Minibinder mutations against a bacterial four-helix bundle protein

The binder covered a largely helical surface of its target, a bacterial four-helix bundle protein. This surface ran from a patch of aromatic and aliphatic side chains, across a stretch of small residues, to a region rich in glutamate and arginine. The starting design, a 63-residue minibinder, lay against it with two helices.

Target sequence: MRYENLEVWQRSFRLSIKIYKTFEQLKDFGLKDQMCRASVSVPSNIAEGFERESDKEKARFLVIAKGSLGELKTQLMIATELAYISKEDSLLIINECELIGKMLGSLIRTLKSCS

Starting binder sequence: SYEERLFEAMREHVAALKVEPDAGDRLEDGSGGREEYRQALADFEKAERALAKAMREYVASQN

This is the structural model for those sequences.
């Protein structure tokens, strides 16, 4: 698939796997489910955006993906305060969320400038 | 393999994500109906559960 070759998609897909692995043993099932859902929403919306033909529709789904990163980052900060994850491990994952978010922001700006 | 199943589940999740928002848009503009949207939502939720299962199986296989 075309989107599977995009670095931003590959990073977001690996991020989803990292979230599932990191919280595999977490017993707070509500928070675990929310983080896992937010994490897979990122690569799925990136993929959907690149399947769309118009720049407006591409941007629509990339904005949704960026919003899911914000949700995940907030949930990671909550998990850190509850001591479900170390501050060091949480910061590494949050930094990857921020990098993916910057990549999405750049793509969104490009798509808007071409419309 | 577990990796192949994970990629297949991701592709199906993306395919369901195409249908659900489009059905929602058609409901909002009146060109589609509530039953069409309900079915698209049910299909998306099924694909979402399948992806979660495939992800958990993949992660477990790496332990």
């Amino acid at each position: 698939m075309r989107y599977e070759n995009l670095e931003v998609w590959q990073r977001s897909f690996r991020l989803s796997i990292k979230i599932y692995k990191t919280f595999e043993q977490l017993k707070d099932f509500g928070l675990k489910d929310q983080m896992c859902r937010a994490s897979v929403s990122v690569p799925s919306n990136i993929a959907e955006g690149f399947e769309r033909e118009s720049d407006k529709e591409k941007a629509r789904f990339l904005v949704i993906a960026k919003g899911s990163l914000g949700e995940l980052k907030t949930q990671l900060m909550i998990a850190t305060e509850l001591a479900y994850i170390s501050k060091e491990d949480s910061l590494l994952i949050i930094n990857e969320c921020e990098l993916i978010g910057k990549m999405l922001g750049s793509l969104i700006r490009t798509l808007k400038s071409c419309s | 393999s577990y990796e192949e199943r994970l990629f297949e589940a991701m592709r199906e999740h993306v395919a369901a994500l195409k249908v659900e928002p489009d059905a929602g848009d058609r409901l909002e503009d009146g060109s589609g109906g509530r039953e069409e949207y309900r079915q698209a939502l049910a299909d998306f939720e099924k694909a979402e559960r399948a992806l979660a299962k495939a992800m958990r199986e993949y992660v477990a296989s790496q332990n």

All structures and changes in binding were computed, and none was checked by experiment. Each candidate was made from and compared with the reference, meaning the best design up to that point. Mutations always refer to the binder.

(1) The mutation p.Val14Asn replaced a first-helix valine that rested on target Ser44 and Ala47. Predicted affinity was much lower, and the starting design remained the reference. The candidate could not be placed reliably on the target. Asparagine probably suited this close-packed spot poorly, since burying an amide without hydrogen-bond partners is costly.

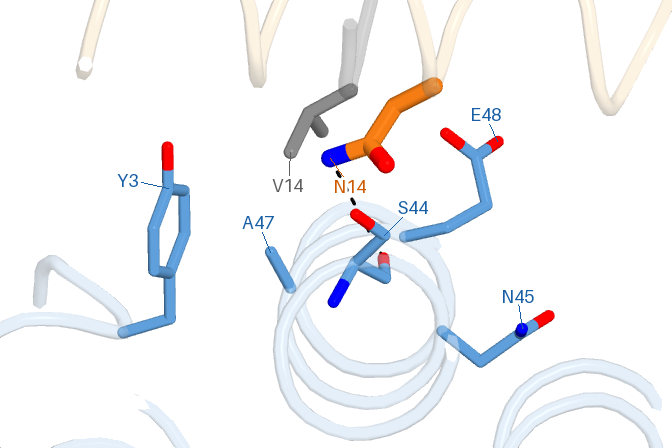
Binder p.Val14Asn near target Ser44 and Ala47, with the old side chain gray, the new one orange and target residues blue. Each close-up shows one of several predicted models, with close polar atoms joined by dashes; the discussion ignores those that don't recur across predictions.

(2) In the second helix, p.Val59Ile enlarged a side chain lying against target Tyr20 and Lys21. The change was computed to be strongly unfavorable and was dropped. No dependable binding mode emerged, and the contacts did not explain why one added carbon cost so much in this background.

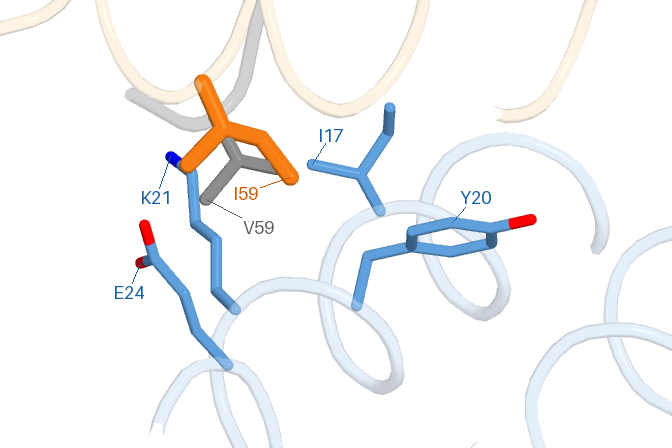
Binder p.Val59Ile beside target Ile17, Tyr20, Lys21 and Glu24.

(3) The candidate p.Leu17Val/p.Leu51Ala/p.Ala60Tyr altered both helices. Binder Leu17 had contacted target Ser44, Asn45 and Glu48, Leu51 had covered target Val40, and Ala60 had grazed target Glu24. It was expected to be a far weaker binder and was set aside. No credible complex was obtained. Shortening two leucines may have removed nonpolar packing, but no single mutation could be blamed.

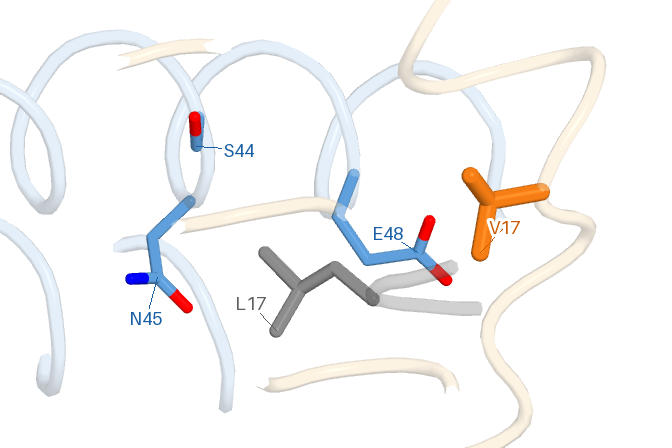
Binder p.Leu17Val, overlaid on the reference pose, with target Ser44, Asn45 and Glu48.

(4) With p.Ala60Arg, a long, positive side chain replaced the alanine that just reached target Glu24. Predicted affinity was essentially unchanged, and the reference stood. Arginine also made only glancing contact with that glutamate, suggesting that an opposite charge nearby was not enough to secure a salt bridge.

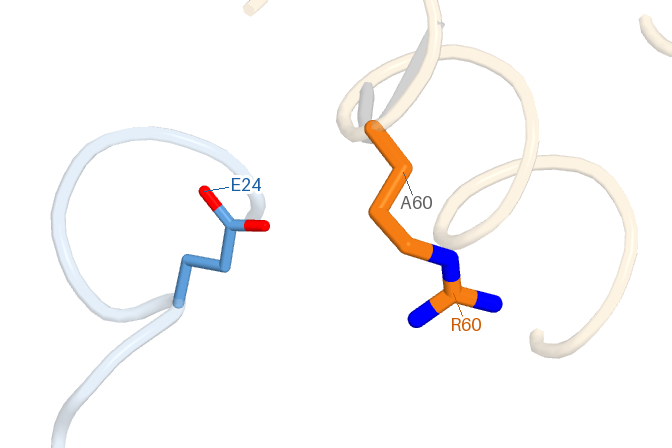
Binder p.Ala60Arg next to target Glu24.

(5) The mutation p.Asp25Gln neutralized an aspartate that formed a salt bridge with target Arg60. It was computed to make little difference and was not retained. Glutamine found no lasting partner, and binder Pro21 lost its contact with target Phe61. The bridge apparently contributed little, as is common when water competes for charged groups.

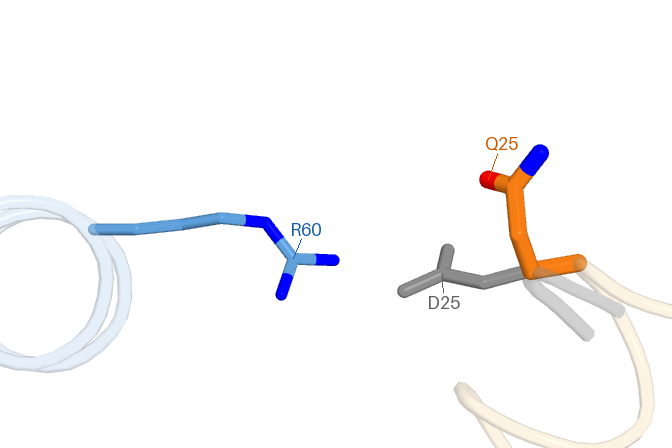
Binder p.Asp25Gln with target Arg60.

(6) The mutation p.Arg11Asn put a short, neutral residue in place of an arginine paired with target Glu4. The modelled interface deteriorated sharply, so arginine stayed. The candidate had no trustworthy placement. Loss of the charge pair may have mattered, but so may asparagine's poor tendency to form helices.

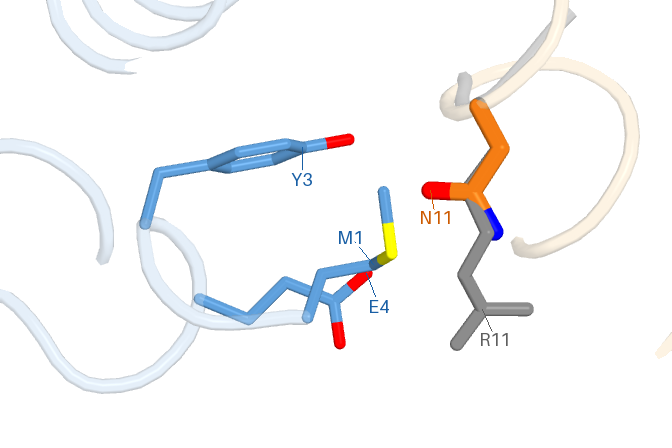
Binder p.Arg11Asn, superimposed on the reference pose, near target Met1, Tyr3 and Glu4.

(7) Three contact residues changed in p.Val14Leu/p.Lys18Arg/p.Arg56Glu. Binder Val14 had sat on target Ser44 and Ala47, Lys18 had lain along target Glu48 and paired with target Glu51, and Arg56 had leaned on target Tyr20. Predicted affinity was far lower, and the set was discarded. Without a reliable complex, the cause remained open. Crowding by leucine and the charge reversal were both plausible.

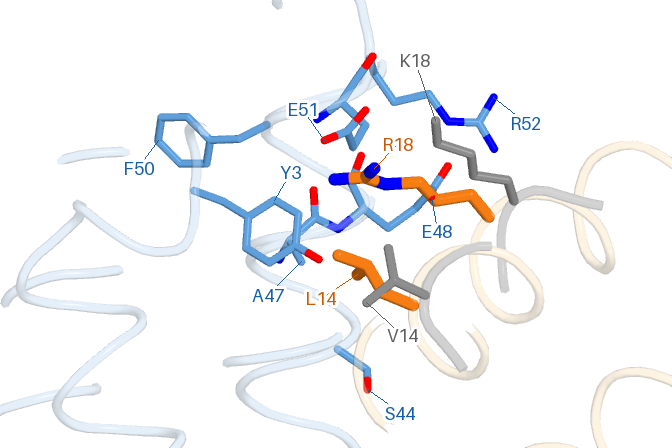
Binder p.Val14Leu/p.Lys18Arg, overlaid on the reference pose, with target Ser44, Ala47, Glu48 and Glu51.

(8) The mutation p.Met10Phe introduced a ring where methionine had touched target Phe13. The modelled interface improved, and this candidate became the reference. Phenylalanine contacted target Tyr3, Trp9, Phe13, Pro43, Ser44 and Ala47, probably filling a partly aromatic hollow more completely than the flexible methionine. Binder Val14 also reached target Glu48. Binder Arg11 lost its salt bridge to target Glu4, so that pair appeared dispensable here.

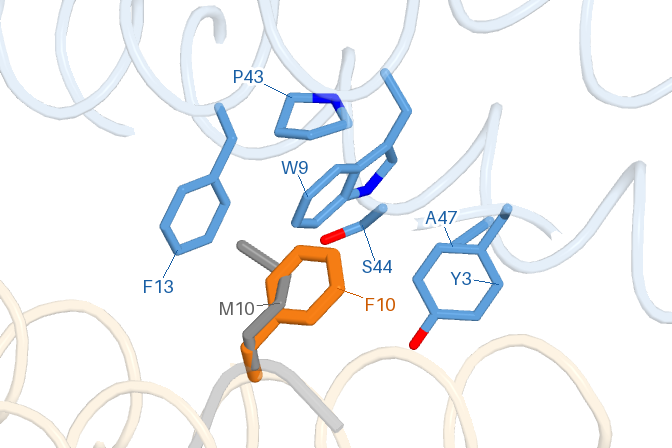
Binder p.Met10Phe among target Tyr3, Trp9, Phe13 and Pro43.

(9) Farther along the first helix, p.Pro21Phe replaced a proline resting against target Phe61. The candidate was expected to be a much stronger binder and was adopted as the reference. The new ring lay against target Arg60 and Phe61. Greater reach, or relief of proline's backbone constraints, could account for the gain. It came even though binder Lys18 lost a backbone hydrogen bond to target Arg52 and sat near that residue's like charge, while binder Asp25 approached target Glu57.

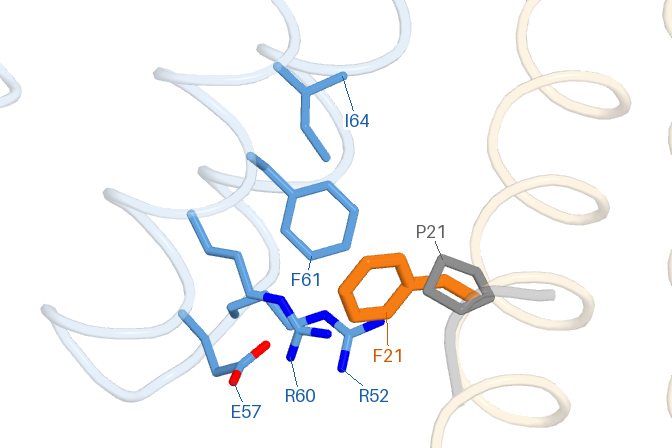
Binder p.Pro21Phe beside target Arg60, Phe61 and Ile64.

(10) The mutation p.Val59Ile recurred on the new reference, where valine still met target Tyr20 and Lys21. Predicted affinity was about the same, and valine was kept. Isoleucine held both contacts and binder Ala52 reached target Tyr20, but binder Leu17 and Tyr58 parted from target Glu48 and Ile17, respectively. The contrast with candidate 2 suggested that a better-anchored first helix made this mutation tolerable.

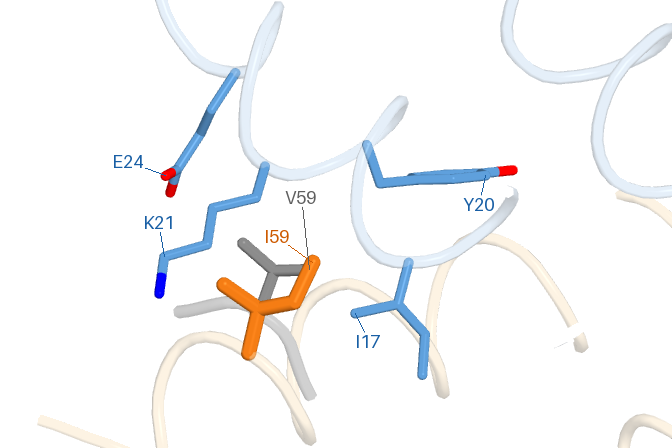
Binder p.Val59Ile with target Tyr20 and Lys21.

(11) In p.Leu17Val/p.Asp25Asn/p.Glu48Ser, the leucine had touched target Ser44, Asn45 and Glu48, while the binder's Asp25 and Glu48 had formed salt bridges with target Arg60 and Arg37, respectively. The combination was computed to be neutral and was not carried forward. Valine contacted target Glu48 and Phe61, and both bridges gave way to marginal contacts. Compensation may have come from binder Glu45, which paired with target Arg37, and binder Phe21, which reached target Arg52.

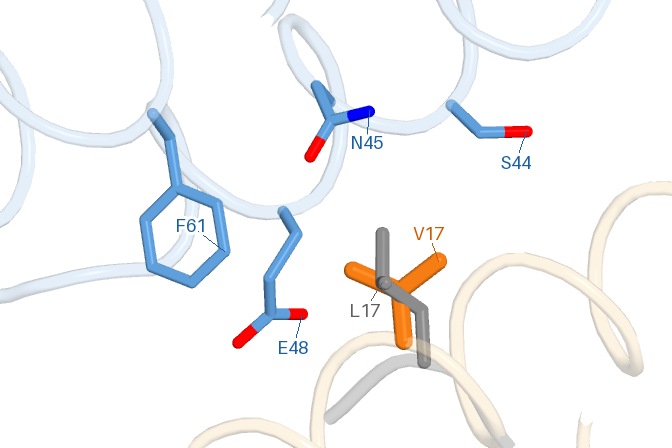
Binder p.Leu17Val near target Ser44, Asn45, Glu48 and Phe61.

(12) The mutation p.Gln39Arg added a charge at a position with no persistent target contact. The modelled interface was no better or worse, leaving the reference in place. Arginine likewise found no partner, presumably because it lay too far from the target.

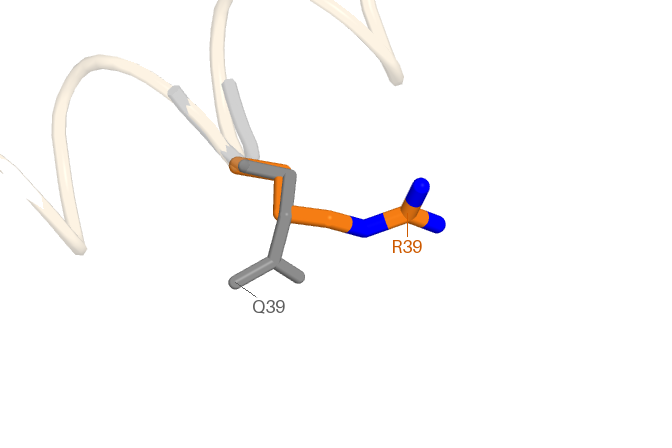
Binder p.Gln39Arg, with no target residue near enough to show.

(13) With p.Phe21Arg, a charged side chain replaced the ring lying on target Arg60 and Phe61. Predicted affinity hardly moved, and phenylalanine stayed. Arginine still contacted target Phe61, although binder Val14 and Leu17 lost some packing. The position therefore seemed not to require an aromatic ring, perhaps because arginine's long chain and flat end could cover the same target residue.

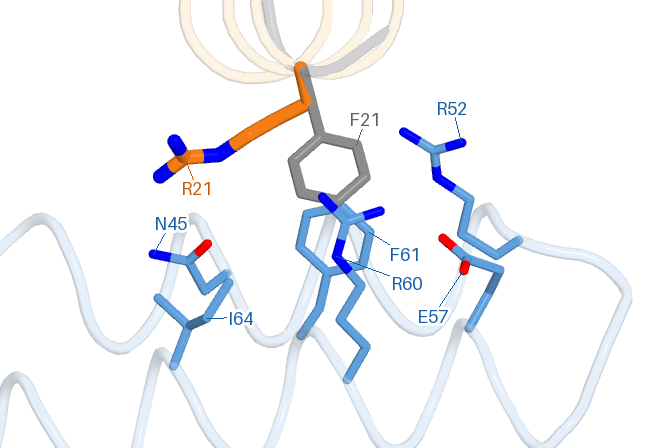
Binder p.Phe21Arg among target Arg52, Glu57, Arg60 and Phe61.

(14) The candidate p.Val14Ser/p.Leu17Phe/p.Ala60Leu changed two residues that together covered target Ser44, Asn45, Ala47 and Glu48, plus the alanine bordering target Glu24. It was computed to be highly unfavorable and was rejected. No convincing bound arrangement was found. A polar serine and a bulky ring may have fitted the target helix badly, though their effects were not separated.

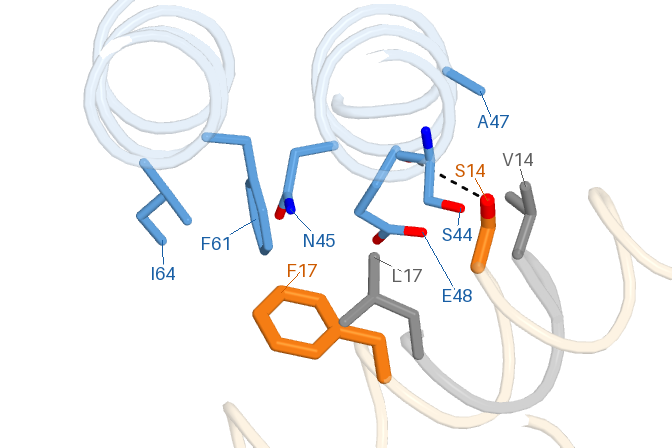
Binder p.Val14Ser/p.Leu17Phe with target Ser44, Asn45, Ala47 and Glu48.

(15) In p.Asp22Trp/p.Val59Ile/p.Gln62Tyr, the aspartate had paired with target Arg52, the valine had met target Tyr20 and Lys21, and the glutamine had brushed that lysine. Predicted affinity was lower, and the reference was retained. Tryptophan lay against target Arg52, Glu57 and Phe61, isoleucine kept valine's partners, and tyrosine had no stable contact. Since p.Val59Ile alone had been neutral on this reference, the other mutations were likelier causes, possibly through the lost salt bridge.

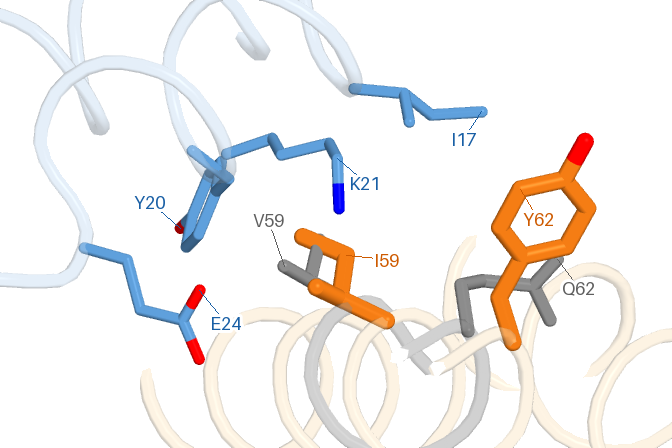
Binder p.Val59Ile/p.Gln62Tyr near target Ile17, Tyr20 and Lys21.

(16) The mutation p.Phe7Met exchanged a ring touching target Phe13 for a flexible nonpolar chain. The candidate was expected to bind about equally well and was not adopted. Methionine reached target Glu4, Trp9 and Phe13, while binder Val14 and Leu17 lost some contacts. These gains and losses may have cancelled.

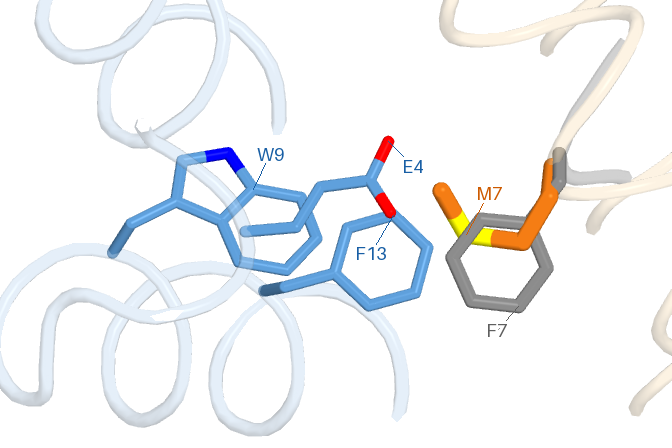
Binder p.Phe7Met beside target Glu4, Trp9 and Phe13.

(17) Of the residues changed in p.Ala15Lys/p.Lys18Arg/p.Glu20Trp, only Lys18 had steadily engaged the target, lying on its Glu48 and near its positively charged Arg52. The set was computed to be favorable and became the reference. Binder Arg18 formed salt bridges with target Glu48 and Glu51, whereas binder Lys15 and Trp20 made no lasting contact. Arginine's broad charged group, which can span neighboring carboxylates, offered a plausible explanation, but no candidate tested it alone.

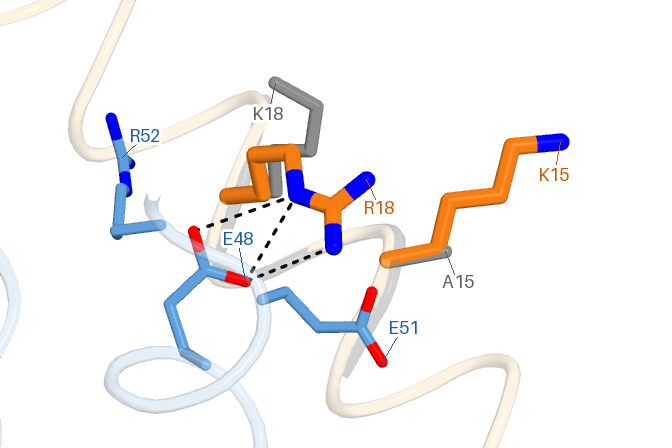
Binder p.Ala15Lys/p.Lys18Arg with target Glu48, Glu51 and Arg52.

(18) The candidate p.Phe10Tyr/p.Phe21Leu/p.Leu51Asp altered three nonpolar contacts. Binder Phe10 had occupied the hollow by target Trp9 and Phe13, Phe21 had by then settled on target Phe61 and Ile64, and Leu51 had covered target Val40. The modelled interface deteriorated severely, and none of the mutations was kept. The binder's placement was uncertain. Burying a charge against valine or a hydroxyl in the hollow could each have been costly.

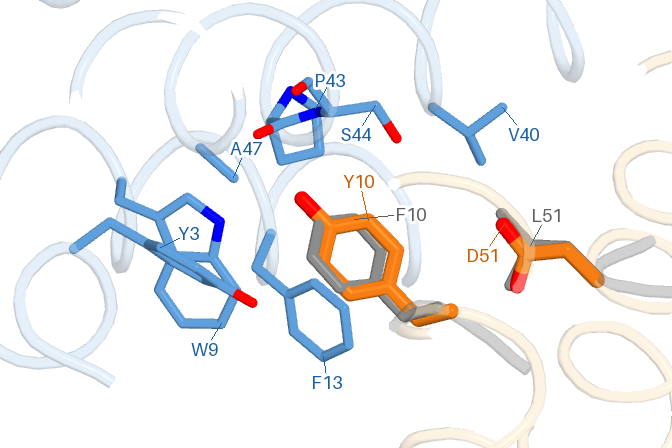
Binder p.Phe10Tyr/p.Leu51Asp, superimposed on the reference pose, with target Trp9, Phe13 and Val40.

(19) The mutation p.Phe10His put a smaller, more polar ring where phenylalanine had contacted target Tyr3, Trp9, Phe13, Pro43, Ser44 and Ala47. Predicted affinity was similar, and the reference was unchanged. Histidine no longer reached target Tyr3 or Ala47 but formed a hydrogen bond with target Trp9. Binder Leu6 and Phe7 gained contacts with target Ile17 and Trp9, respectively. Together these additions may have offset the lost packing.

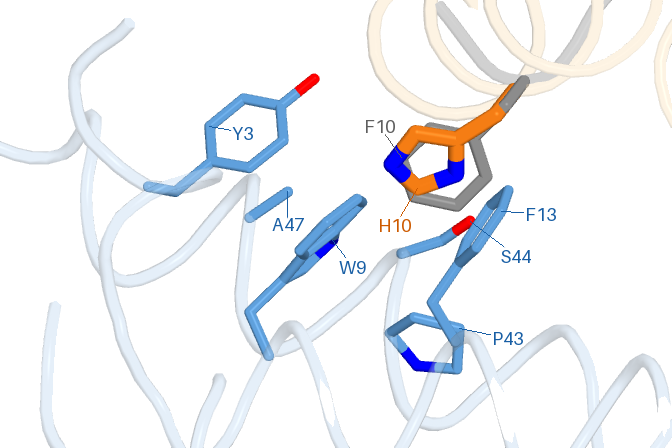
Binder p.Phe10His among target Trp9, Phe13, Pro43 and Ser44.

The best design overall was candidate 17, which carried p.Met10Phe/p.Ala15Lys/p.Lys18Arg/p.Glu20Trp/p.Pro21Phe. Its interface was modelled with confidence, and its predicted affinity was far higher than that of the starting design.

Final binder sequence: SYEERLFEAFREHVKALRVWFDAGDRLEDGSGGREEYRQALADFEKAERALAKAMREYVASQN

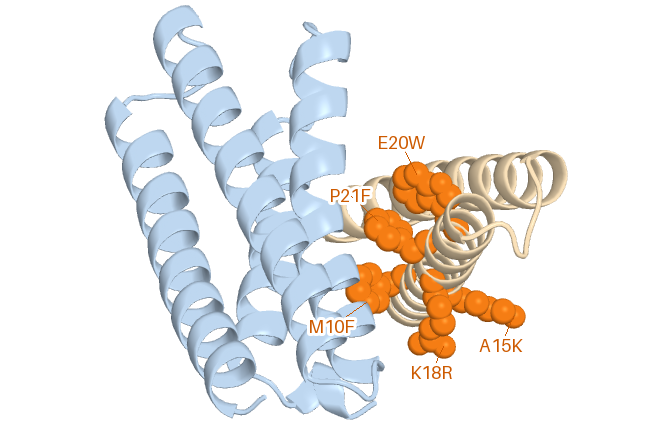
The final complex, with the target pale blue, the binder pale orange and side chains that differ from the start as orange spheres.

The predictions favored a first helix anchored at binder positions 10 and 21. Position 10 did best with a flat ring, phenylalanine or histidine, beside target Trp9, Phe13 and Pro43. Position 21 did best with a large side chain on target Phe61 in place of proline, and arginine served about as well as phenylalanine. Between these anchors, the best models kept valine at 14 and an aliphatic residue at 17. They also placed arginine at 18 toward target Glu48 and Glu51, although its benefit was seen only in combination. On the second helix, binder Leu51, Met55, Tyr58 and Val59 supplied largely nonpolar cover for target Val40, Ile17 and Tyr20.

The predictions argued against asparagine at binder position 11 or 14. Less directly, since these mutations came in groups, they disfavored other replacements of binder Val14, a small or charged residue at 51, and loss of the Asp22 salt bridge to target Arg52. Adding arginine at binder position 39 or 60, or removing the charge at 25, brought no predicted gain.